# Notebook: a minibinder against a flagellar associated protein (CS clade)

Target, Flagellar associated protein, from CS clade (possibly one domain of it): MMGWQMNERNVYFTDDFKVRLIKRVASDELGISDEEMESRLQQLGALLPGLESRLGKAPPKLVARLAASTGQVAVRLLALKELFPQANLSAMVNNRLGLLLDDDTAQLQAAATRLRQLLPDINVDKFVETFPLVLDVECFEMALEDAKRIMPGINVTSMLRNNPDVILSLVKGKNLIPYDQISNPWA

Starting binder, a 65-residue minibinder and the first current lead: QSLTYRIIVPLLIRYFNLKHAIERAKTLKSKKERKKAIKALRKARDETEALVMEYTRLYHEEQAQ

Computed backbone of the complex, before any changes:
């Protein structure tokens, strides 16, 4: 076989069925009743409008973690509002649900500080609202350096301001290895 | 886990990231910058694919021993 292939399965379930299945798997993970799971999900929905509909696209394990941590979610939302006061938090969380639980507050504060240093001419609050994955600043900085290496005749800073999607496509995954650092197997 | 396998997975991730970057680059407004970016990204994609194929071959040789 000359290349990698990924198998895709057709999904035959309705969105409503998927949501019910996700909730049931999450409640089983926590060992709680369906009624208690629904109560916790309603608490989450009261904290952040639109969260319930977003959970229909989330891994059940993440749904379980959120339902187990409603107080932590509330504290995280307050921290995000303080760090990014111009951001729509519902939109930001819709773009990265794991933000409610991942990284501690000190890491988010350091990331916000670093992003404002890297992007002095951009409204960072709105940028993070649209692309919350850039809060993984180490990967973001690696993507910027990688873009400069790949495209040395291109103004990467201008590209980031005008068409960030090119650069941000390089941000996927935390384990990027710049290709020029990979050992030659014949050396 | 084999050292060879630990190299292949990041290379595949990079390959797909470069494919996505090429698709995003098609929306650049400047025709000159768009052509330059796509050409550079395609070159990097092809180089990454060659490394994937080489390390995949090495991995299969390791498994055959």
């Amino acid at each position: 076989m000359m290349g990698w292939q990924m198998n895709e399965r057709n999904v035959y379930f309705t969105d409503d069925f998927k949501v019910r299945l996700i909730k049931r798997v999450a409640s089983d993970e926590l060992g709680i009743s369906d009624e208690e799971m629904e109560s916790r999900l309603q608490q989450l929905g009261a904290l952040l409008p639109g969260l319930e509909s977003r959970l229909g696209k989330a891994p059940p394990k993440l749904v379980a973690r959120l339902a187990a941590s409603t107080g932590q979610v509330a504290v995280r939302l307050l921290a995000l509002k303080e760090l990014f006061p111009q951001a729509n938090l519902s939109a930001m969380v819709n773009n990265r649900l794991g933000l409610l639980l991942d990284d501690d507050t000190a890491q988010l504060q350091a990331a916000a500080t670093r992003l404002r240093q890297l992007l002095p001419d951009i409204n960072v609050d709105k940028f993070v609202e649209t692309f919350p994955l850039v809060l993984d600043v180490e990967c973001f900085e690696m993507a910027l350096e990688d873009a400069k290496r790949i495209m040395p005749g291109i103004n990467v800073t201008s590209m980031l301001r005008n068409n960030p999607d090119v650069i941000l496509s390089l941000v996927k995954g935390k384990n990027l290895i710049p290709y020029d650092q990979i050992s030659n197997p014949w050396a | 886990q084999s050292l060879t396998y630990r190299i292949i997975v990041p290379l595949l991730i990079r390959y797909f990231n470069l494919k996505h970057a090429i698709e995003r680059a098609k929306t650049l407004k400047s025709k000159k910058e768009r052509k330059k970016a796509i050409k550079a990204l395609r070159k990097a994609r092809d180089e990454t694919e060659a490394l994937v194929m080489e390390y995949t071959r090495l991995y299969h040789e390791e498994q055959a021993q």

Every structure here is modelled and every binding outcome is predicted from those modelled interfaces; nothing has been measured.

## Trial 1: Glu33→Lys / Glu54→Arg / Arg57→Gln

All three mutations lie on the binder's second helix. In the current lead, Glu33 only grazes the target's Ile154, while Glu54 and Arg57 have no steady partner on the target.

Against the target, the Glu33→Lys / Glu54→Arg / Arg57→Gln form is predicted to perform on a par with the current lead, which stays as it was.

Lys33 reaches lightly to Ile154 and Ser158, Arg54 brushes the target's Ser183, and Gln57 finds nothing steady. Elsewhere, binder Arg14 gains packing against Ile182, but binder Arg24 loses its salt bridge with Asp165. The likely reason for the flat result is that the three replaced side chains contribute little before or after.

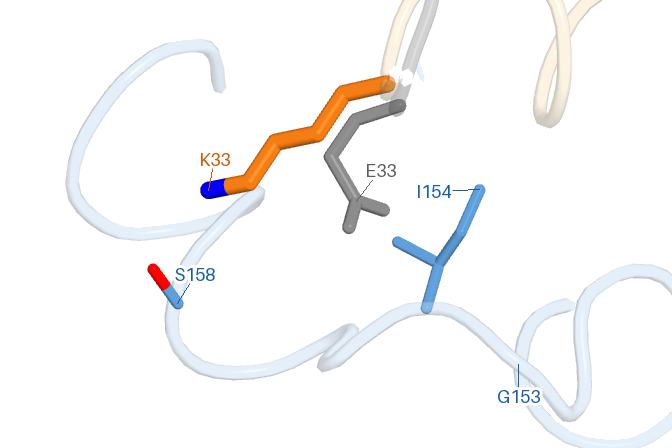
Close-up of Glu33→Lys, with the old side chain in gray, the new one in orange and target residues Gly153, Ile154 and Ser158 in blue. Here and below, any dashes link polar atoms that lie close in one sampled model; the discussion ignores those that don't recur across predictions.

## Trial 2: Asn17→Tyr / Glu33→Asp / Glu47→Ile

Asn17 sits on the binder's first helix, in light contact with the target's Ser169, Leu170, Lys172 and Leu176. On the second helix, Glu33 grazes Ile154 and Glu47 grazes Tyr179.

Following Asn17→Tyr / Glu33→Asp / Glu47→Ile, the binder–target complex is predicted to show impaired binding, and none of the three is kept.

The modelled pose is too uncertain to read new contacts from. Tyrosine is much bulkier than asparagine, so crowding at position 17 is a plausible cause, but the trial cannot separate it from the other two changes.

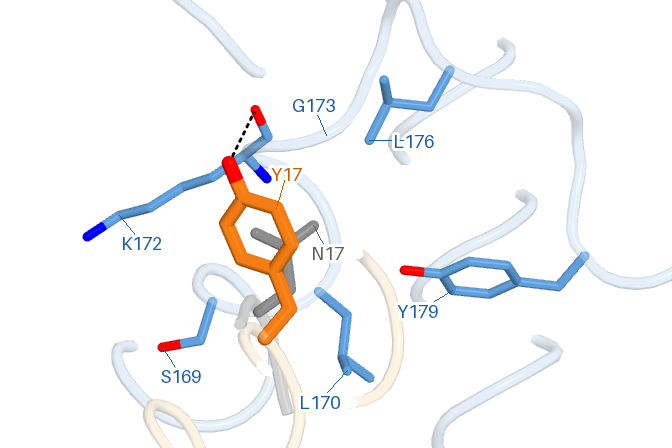
Close-up of Asn17→Tyr, with target residues Ser169, Leu170, Lys172, Gly173, Leu176 and Tyr179.

## Trial 3: Thr27→Ile

Thr27 is near the end of the binder's first helix, where it lightly touches the target's Asn163. The mutation swaps its hydroxyl for a larger, purely greasy side chain.

The Thr27→Ile variant of the binder is predicted to engage the target as strongly as the current lead does, so the lead is unchanged.

Ile27 keeps the same light touch on Asn163 and adds no other contact. With so slight a contact on either side of the change, there is probably little here to win or lose.

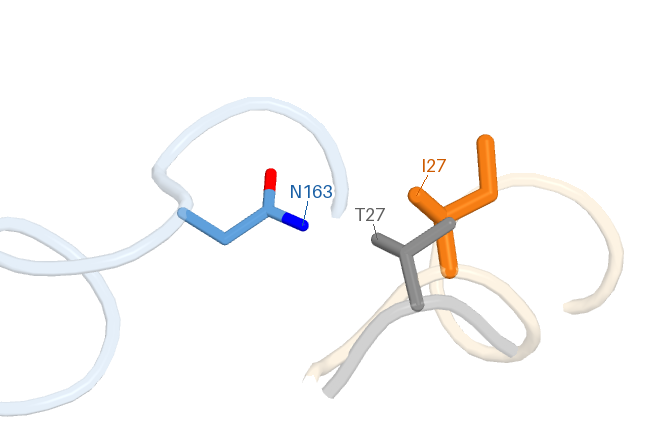
Close-up of Thr27→Ile, with target residue Asn163.

## Trial 4: Ala21→Gly / Glu33→Leu / Asp46→Asn

Ala21, on the first helix, packs against the target's Val166. Glu33 lightly touches Ile154, and Asp46, also on the second helix, has no steady contact.

If Ala21→Gly / Glu33→Leu / Asp46→Asn is engineered into this binder, the target is expected to find it a looser partner. The current lead stands.

The model does not settle on a trustworthy pose, so the new contacts remain unknown. Glycine removes the methyl group that meets Val166 and tends to loosen a helix, which could contribute; the share owed to each mutation is unresolved.

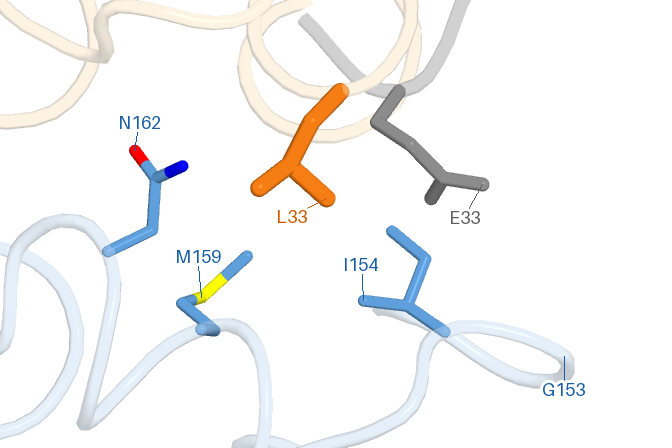
Close-up of Glu33→Leu, with target residues Gly153, Ile154, Met159 and Asn162.

## Trial 5: Leu58→Gln

Leu58 lies toward the end of the binder's second helix. In the current lead it makes no steady contact with the target, and the mutation exchanges a greasy side chain for a polar one.

Evaluated Leu58→Gln. This binder is predicted to bind as strongly as the current lead, and the mutation is not carried forward.

Gln58 has no steady target contact either. That fits the unchanged prediction: in this pose, the side chain at position 58 is not doing visible work at the interface.

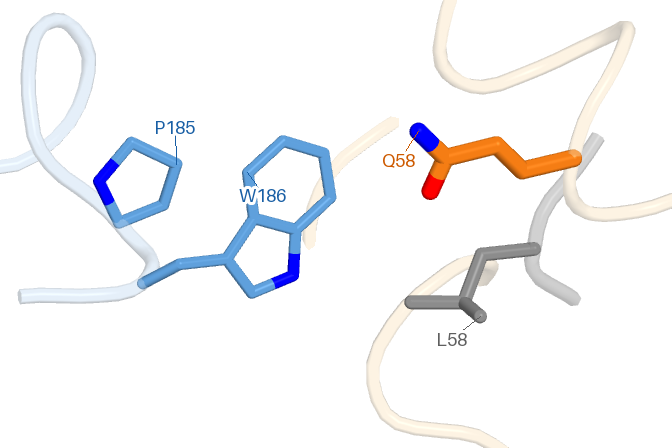
Close-up of Leu58→Gln, with target residues Pro185 and Trp186.

## Trial 6: Asn17→Lys / Tyr55→Phe

Asn17 returns, still lightly touching the target's Ser169, Leu170, Lys172 and Leu176. Tyr55, on the second helix, packs against Ile182 and Pro185. Phenylalanine would keep its aromatic ring but drop the hydroxyl.

Against the target, the Asn17→Lys / Tyr55→Phe form is predicted to perform worse than the current lead, which is retained.

No dependable pose emerges, so the contacts cannot show which mutation matters more. Lysine, like the tyrosine tried earlier, is larger than asparagine, and it also places a positive charge near the target's Lys172; either could hurt.

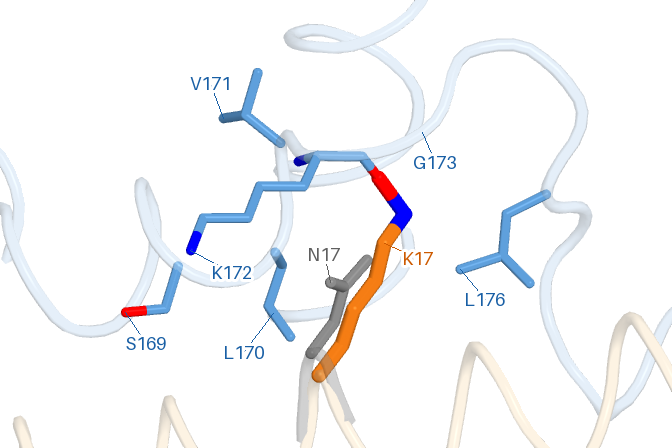
Close-up of Asn17→Lys, with target residues Ser169, Leu170, Val171, Lys172, Gly173 and Leu176.

## Trial 7: Pro10→Ala / Leu51→Asp

Pro10, on the first helix, packs against the target's Ile177. Leu51, on the second, makes light contact with Tyr179 and Ile182.

Following Pro10→Ala / Leu51→Asp, the binder–target complex is predicted to show essentially unchanged binding. Neither mutation is kept.

Ala10 and Asp51 both lack steady target contacts. Binder Leu11 also loses its packing on Ile182, and Arg24 its salt bridge with Asp165, while Glu33 gains packing on Met159. More contacts vanish than appear, so the contacts do not explain why the prediction holds level.

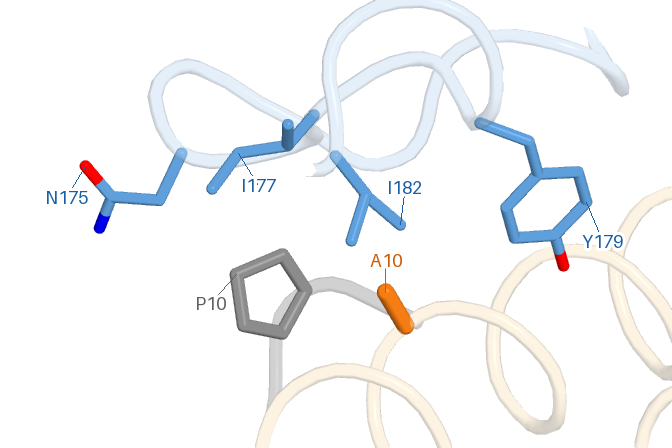
Close-up of Pro10→Ala, with target residues Asn175, Ile177, Tyr179 and Ile182.

## Trial 8: Pro10→Ala / Arg24→Lys / Glu61→Ala

Pro10 again starts out packed on the target's Ile177. Arg24, on the same helix, packs on Asp165 and Val166 and forms a salt bridge with Asp165. Glu61, near the end of the second helix, has no steady contact.

The Pro10→Ala / Arg24→Lys / Glu61→Ala variant of the binder is predicted to engage the target more strongly than the current lead does. All three mutations are carried forward.

Ala10 keeps the contact with Ile177. Lys24 still packs on Asp165 and Val166, and its backbone hydrogen-bonds to Asn163. Farther away, Glu54 packs on Pro185 and makes a backbone hydrogen bond to Trp186, and Leu58 now packs on Pro185. Alanine suits a helix better than proline, which may help, but the gain belongs to the set.

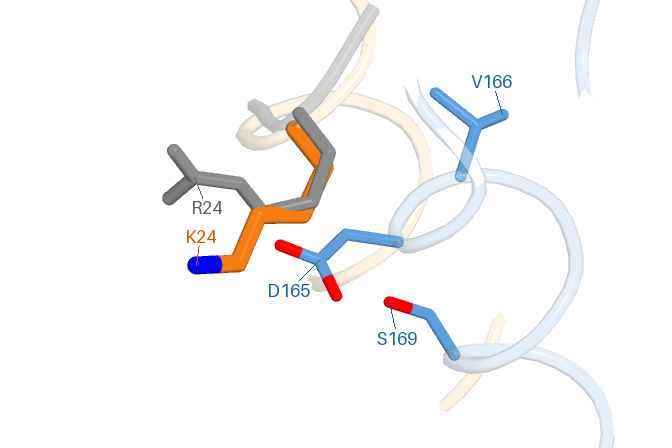
Close-up of Arg24→Lys, with target residues Asp165, Val166 and Ser169.

## Trial 9: Tyr55→Arg

In the current lead, Tyr55 packs on the target's Ile182 and Pro185, and its side chain hydrogen-bonds to the backbone of Ser183. The mutation replaces the ring with a long, charged chain.

If Tyr55→Arg is engineered into this binder, the target is expected to find it a looser partner, so Tyr55 stays.

Arg55 packs only on Pro185. Neighboring Glu54 loses its contacts with Pro185 and Trp186, although binder Ile13 gains packing on Leu176. Since this is a single mutation, the loss can be assigned to it: arginine probably cannot replace an aromatic ring against this largely greasy patch.

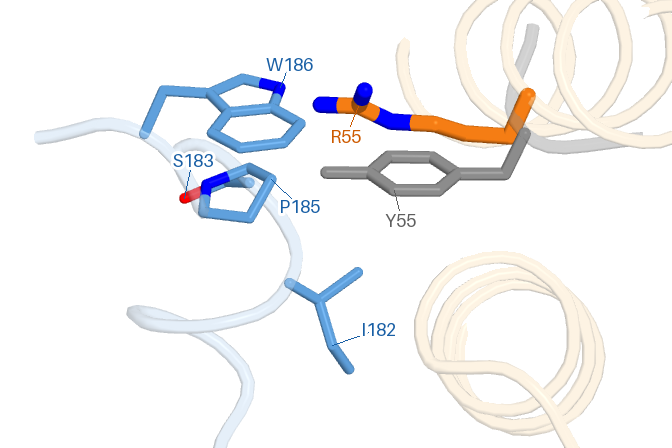
Close-up of Tyr55→Arg, with target residues Ile182, Ser183, Pro185 and Trp186.

## Trial 10: Glu54→Gln / His60→Asn

Glu54 now packs on the target's Pro185 and Trp186, with hydrogen bonds to Trp186 from both its backbone and its side chain. His60, farther along the second helix, has no steady contact.

Evaluated Glu54→Gln / His60→Asn. This binder is predicted to bind more strongly than the current lead, and both mutations are carried forward.

Gln54 packs on Asn184 as well as Pro185 and Trp186 and keeps the backbone hydrogen bond, though the side-chain one is gone. Asn60 still touches nothing steadily, and Asn17 loses packing on Lys172. Glutamine stays polar without placing an unpaired negative charge beside these uncharged residues, a plausible advantage that the paired mutation leaves unproven.

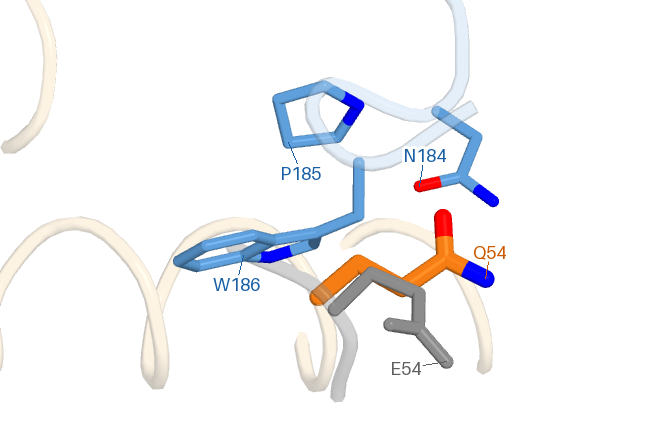
Close-up of Glu54→Gln, with target residues Asn184, Pro185 and Trp186.

## Trial 11: His20→Phe

His20, on the first helix, packs on the target's Ser169 and hydrogen-bonds to it. Phenylalanine keeps an aromatic ring but cannot make a side-chain hydrogen bond of that kind.

Against the target, the His20→Phe form is predicted to perform worse than the current lead, and His20 is retained.

Phe20 makes only slight contact with Ser169, and binder Asn17 loses its packing on Leu170. The lost hydrogen bond to a polar serine is the likeliest reason.

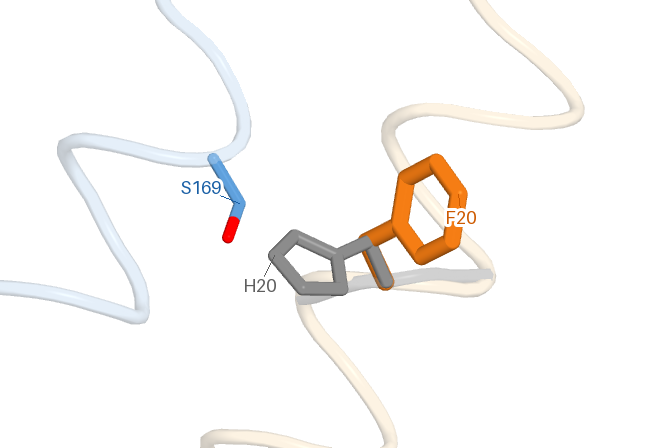
Close-up of His20→Phe, with target residue Ser169.

## Trial 12: Ala10→Glu / Leu51→Ser

Ala10, inherited from an earlier trial, now makes a backbone hydrogen bond to the target's Tyr179. Leu51 packs on Ser183.

Following Ala10→Glu / Leu51→Ser, the binder–target complex is predicted to show severely impaired binding, far below the current lead. Both mutations are dropped.

The binder shifts on the target. Glu10 forms a salt bridge with Lys172, but Ser51 has no steady contact; binder Ile7 and Leu11 lose their packing on Ile182, and Arg14 loses Tyr179. One new salt bridge apparently does not repay that lost packing, though the two mutations' effects cannot be separated.

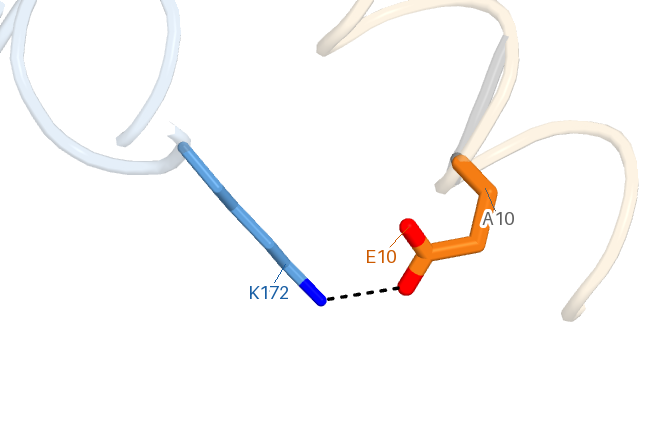
Close-up of Ala10→Glu, with the old binder laid onto the new pose and target residue Lys172 drawn.

## Trial 13: Leu28→Ile

Leu28 lies in the loop between the binder's helices and packs on the target's Met159 and Asn163. Isoleucine is equally greasy but branches closer to the backbone.

The Leu28→Ile variant of the binder is predicted to engage the target more strongly than the current lead does. The mutation is carried forward.

Ile28 keeps Asn163 but loses Met159. Elsewhere, Ile13 packs on Leu176, Leu51 packs on Asn184, and the side chain of Asn17 hydrogen-bonds to the backbone of Val171 instead of Lys172, while losing its packing on Leu170. The improvement belongs to this one mutation, but the local contacts do not explain it; a better-settled loop is only a possibility.

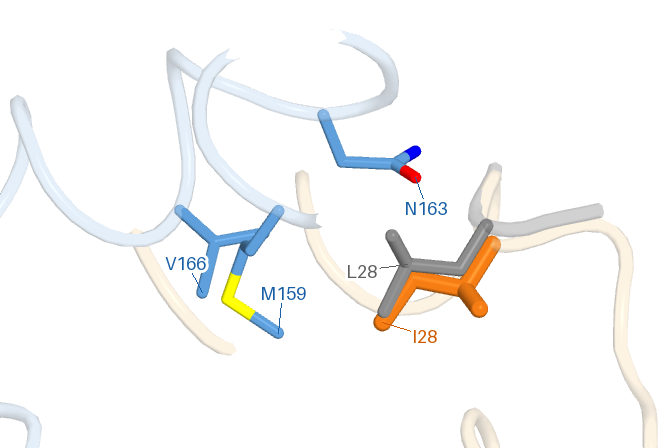
Close-up of Leu28→Ile, with target residues Met159, Asn163 and Val166.

## Trial 14: Leu11→Trp / Ala25→Phe

Both residues are on the first helix. Leu11 packs on the target's Ile182, and Ala25 lightly touches Val166. Each mutation installs a large aromatic side chain.

If Leu11→Trp / Ala25→Phe is engineered into this binder, the target is expected to find it a far looser partner. The current lead is unchanged.

The modelled pose cannot be trusted in detail, so no new contacts are assigned. Too much bulk for the available space is the simplest inference, without saying which ring is more to blame.

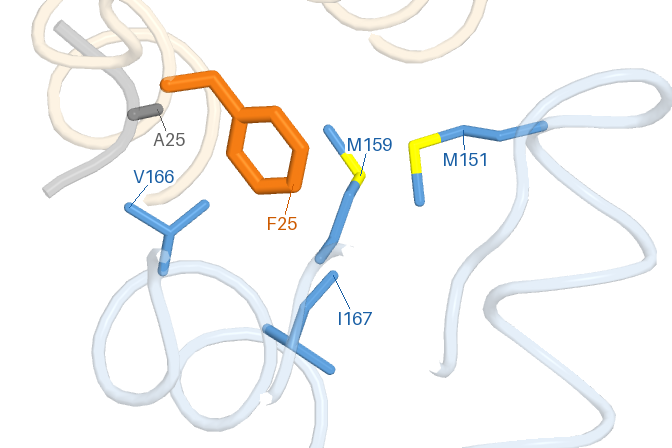
Close-up of Ala25→Phe, with target residues Met151, Met159, Val166 and Ile167.

## Trial 15: Ile13→Leu / Ala25→Phe

Ile13 packs on the target's Leu176, and Ala25 again lightly touches Val166. The first mutation is a subtle change of shape; the second is a large increase in size.

Evaluated Ile13→Leu / Ala25→Phe. This binder is predicted to bind far more weakly than the current lead, so neither mutation is kept.

The pose shifts: Leu13 packs on Asp165 and Phe25 on Tyr179. Ile7 loses Ile182, Asn17 loses its hydrogen bond to the backbone of Val171, and His20 loses its hydrogen bond to Ser169. Bulk at position 25 may be displacing the helix, but the companion mutation keeps that uncertain.

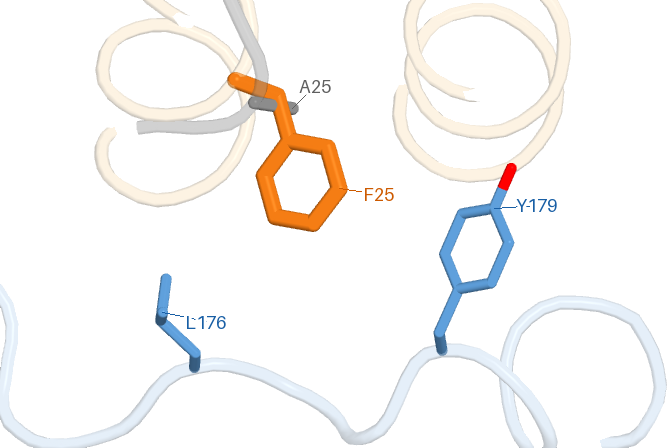
Close-up of Ala25→Phe, with the old binder laid onto the new pose and target residues Leu176 and Tyr179 drawn.

## The final lead

The last current lead is the overall best, predicted to bind far better than the starting design. It carries Pro10→Ala, Arg24→Lys, Leu28→Ile, Glu54→Gln, His60→Asn and Glu61→Ala.

Final binder: QSLTYRIIVALLIRYFNLKHAIEKAKTIKSKKERKKAIKALRKARDETEALVMQYTRLYNAEQAQ

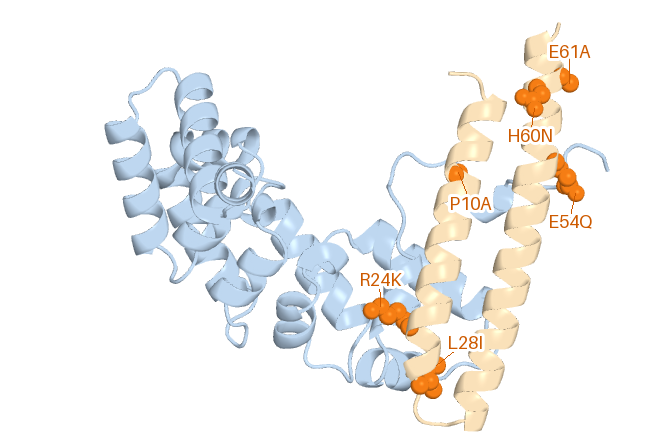
The whole final complex, with the target in pale blue, the binder in pale orange and the side chains that differ from the start as orange spheres.

## What this target wants from a binder

The predictions favor a first helix with greasy side chains at positions 7, 11 and 13, facing the target's Ile177, Ile182 and Leu176. Positive charge suits position 14, near Asp146, and position 24, near Asp165; the lysine at 24 arrived with other mutations, so its own benefit is unproven. Position 20 favors histidine over phenylalanine, consistent with a hydrogen bond to Ser169. Asparagine looks preferable at 17, since both trials with larger replacements fared worse, though always in company.

Small residues seem wise at 10 and 25. Glutamate at 10 and phenylalanine at 25 appear only in far weaker combinations. In the loop, isoleucine at 28 is favored over leucine, for reasons the contacts leave open.

On the second helix, Ala40, Leu41 and Ala44 meet Ile150 and Met151. Tyrosine at 55 offers both a ring for Ile182 and Pro185 and a hydrogen bond to the backbone of Ser183; arginine there is predicted to be worse. Neutral, polar glutamine at 54 suits the stretch from Asn184 to Trp186, with the caveat that it came paired with another mutation.

What to avoid, then, is bulk where the first helix sits close to the target, and charge in place of the aromatic ring at 55. A new salt bridge is a poor bargain if greasy packing is lost along with it.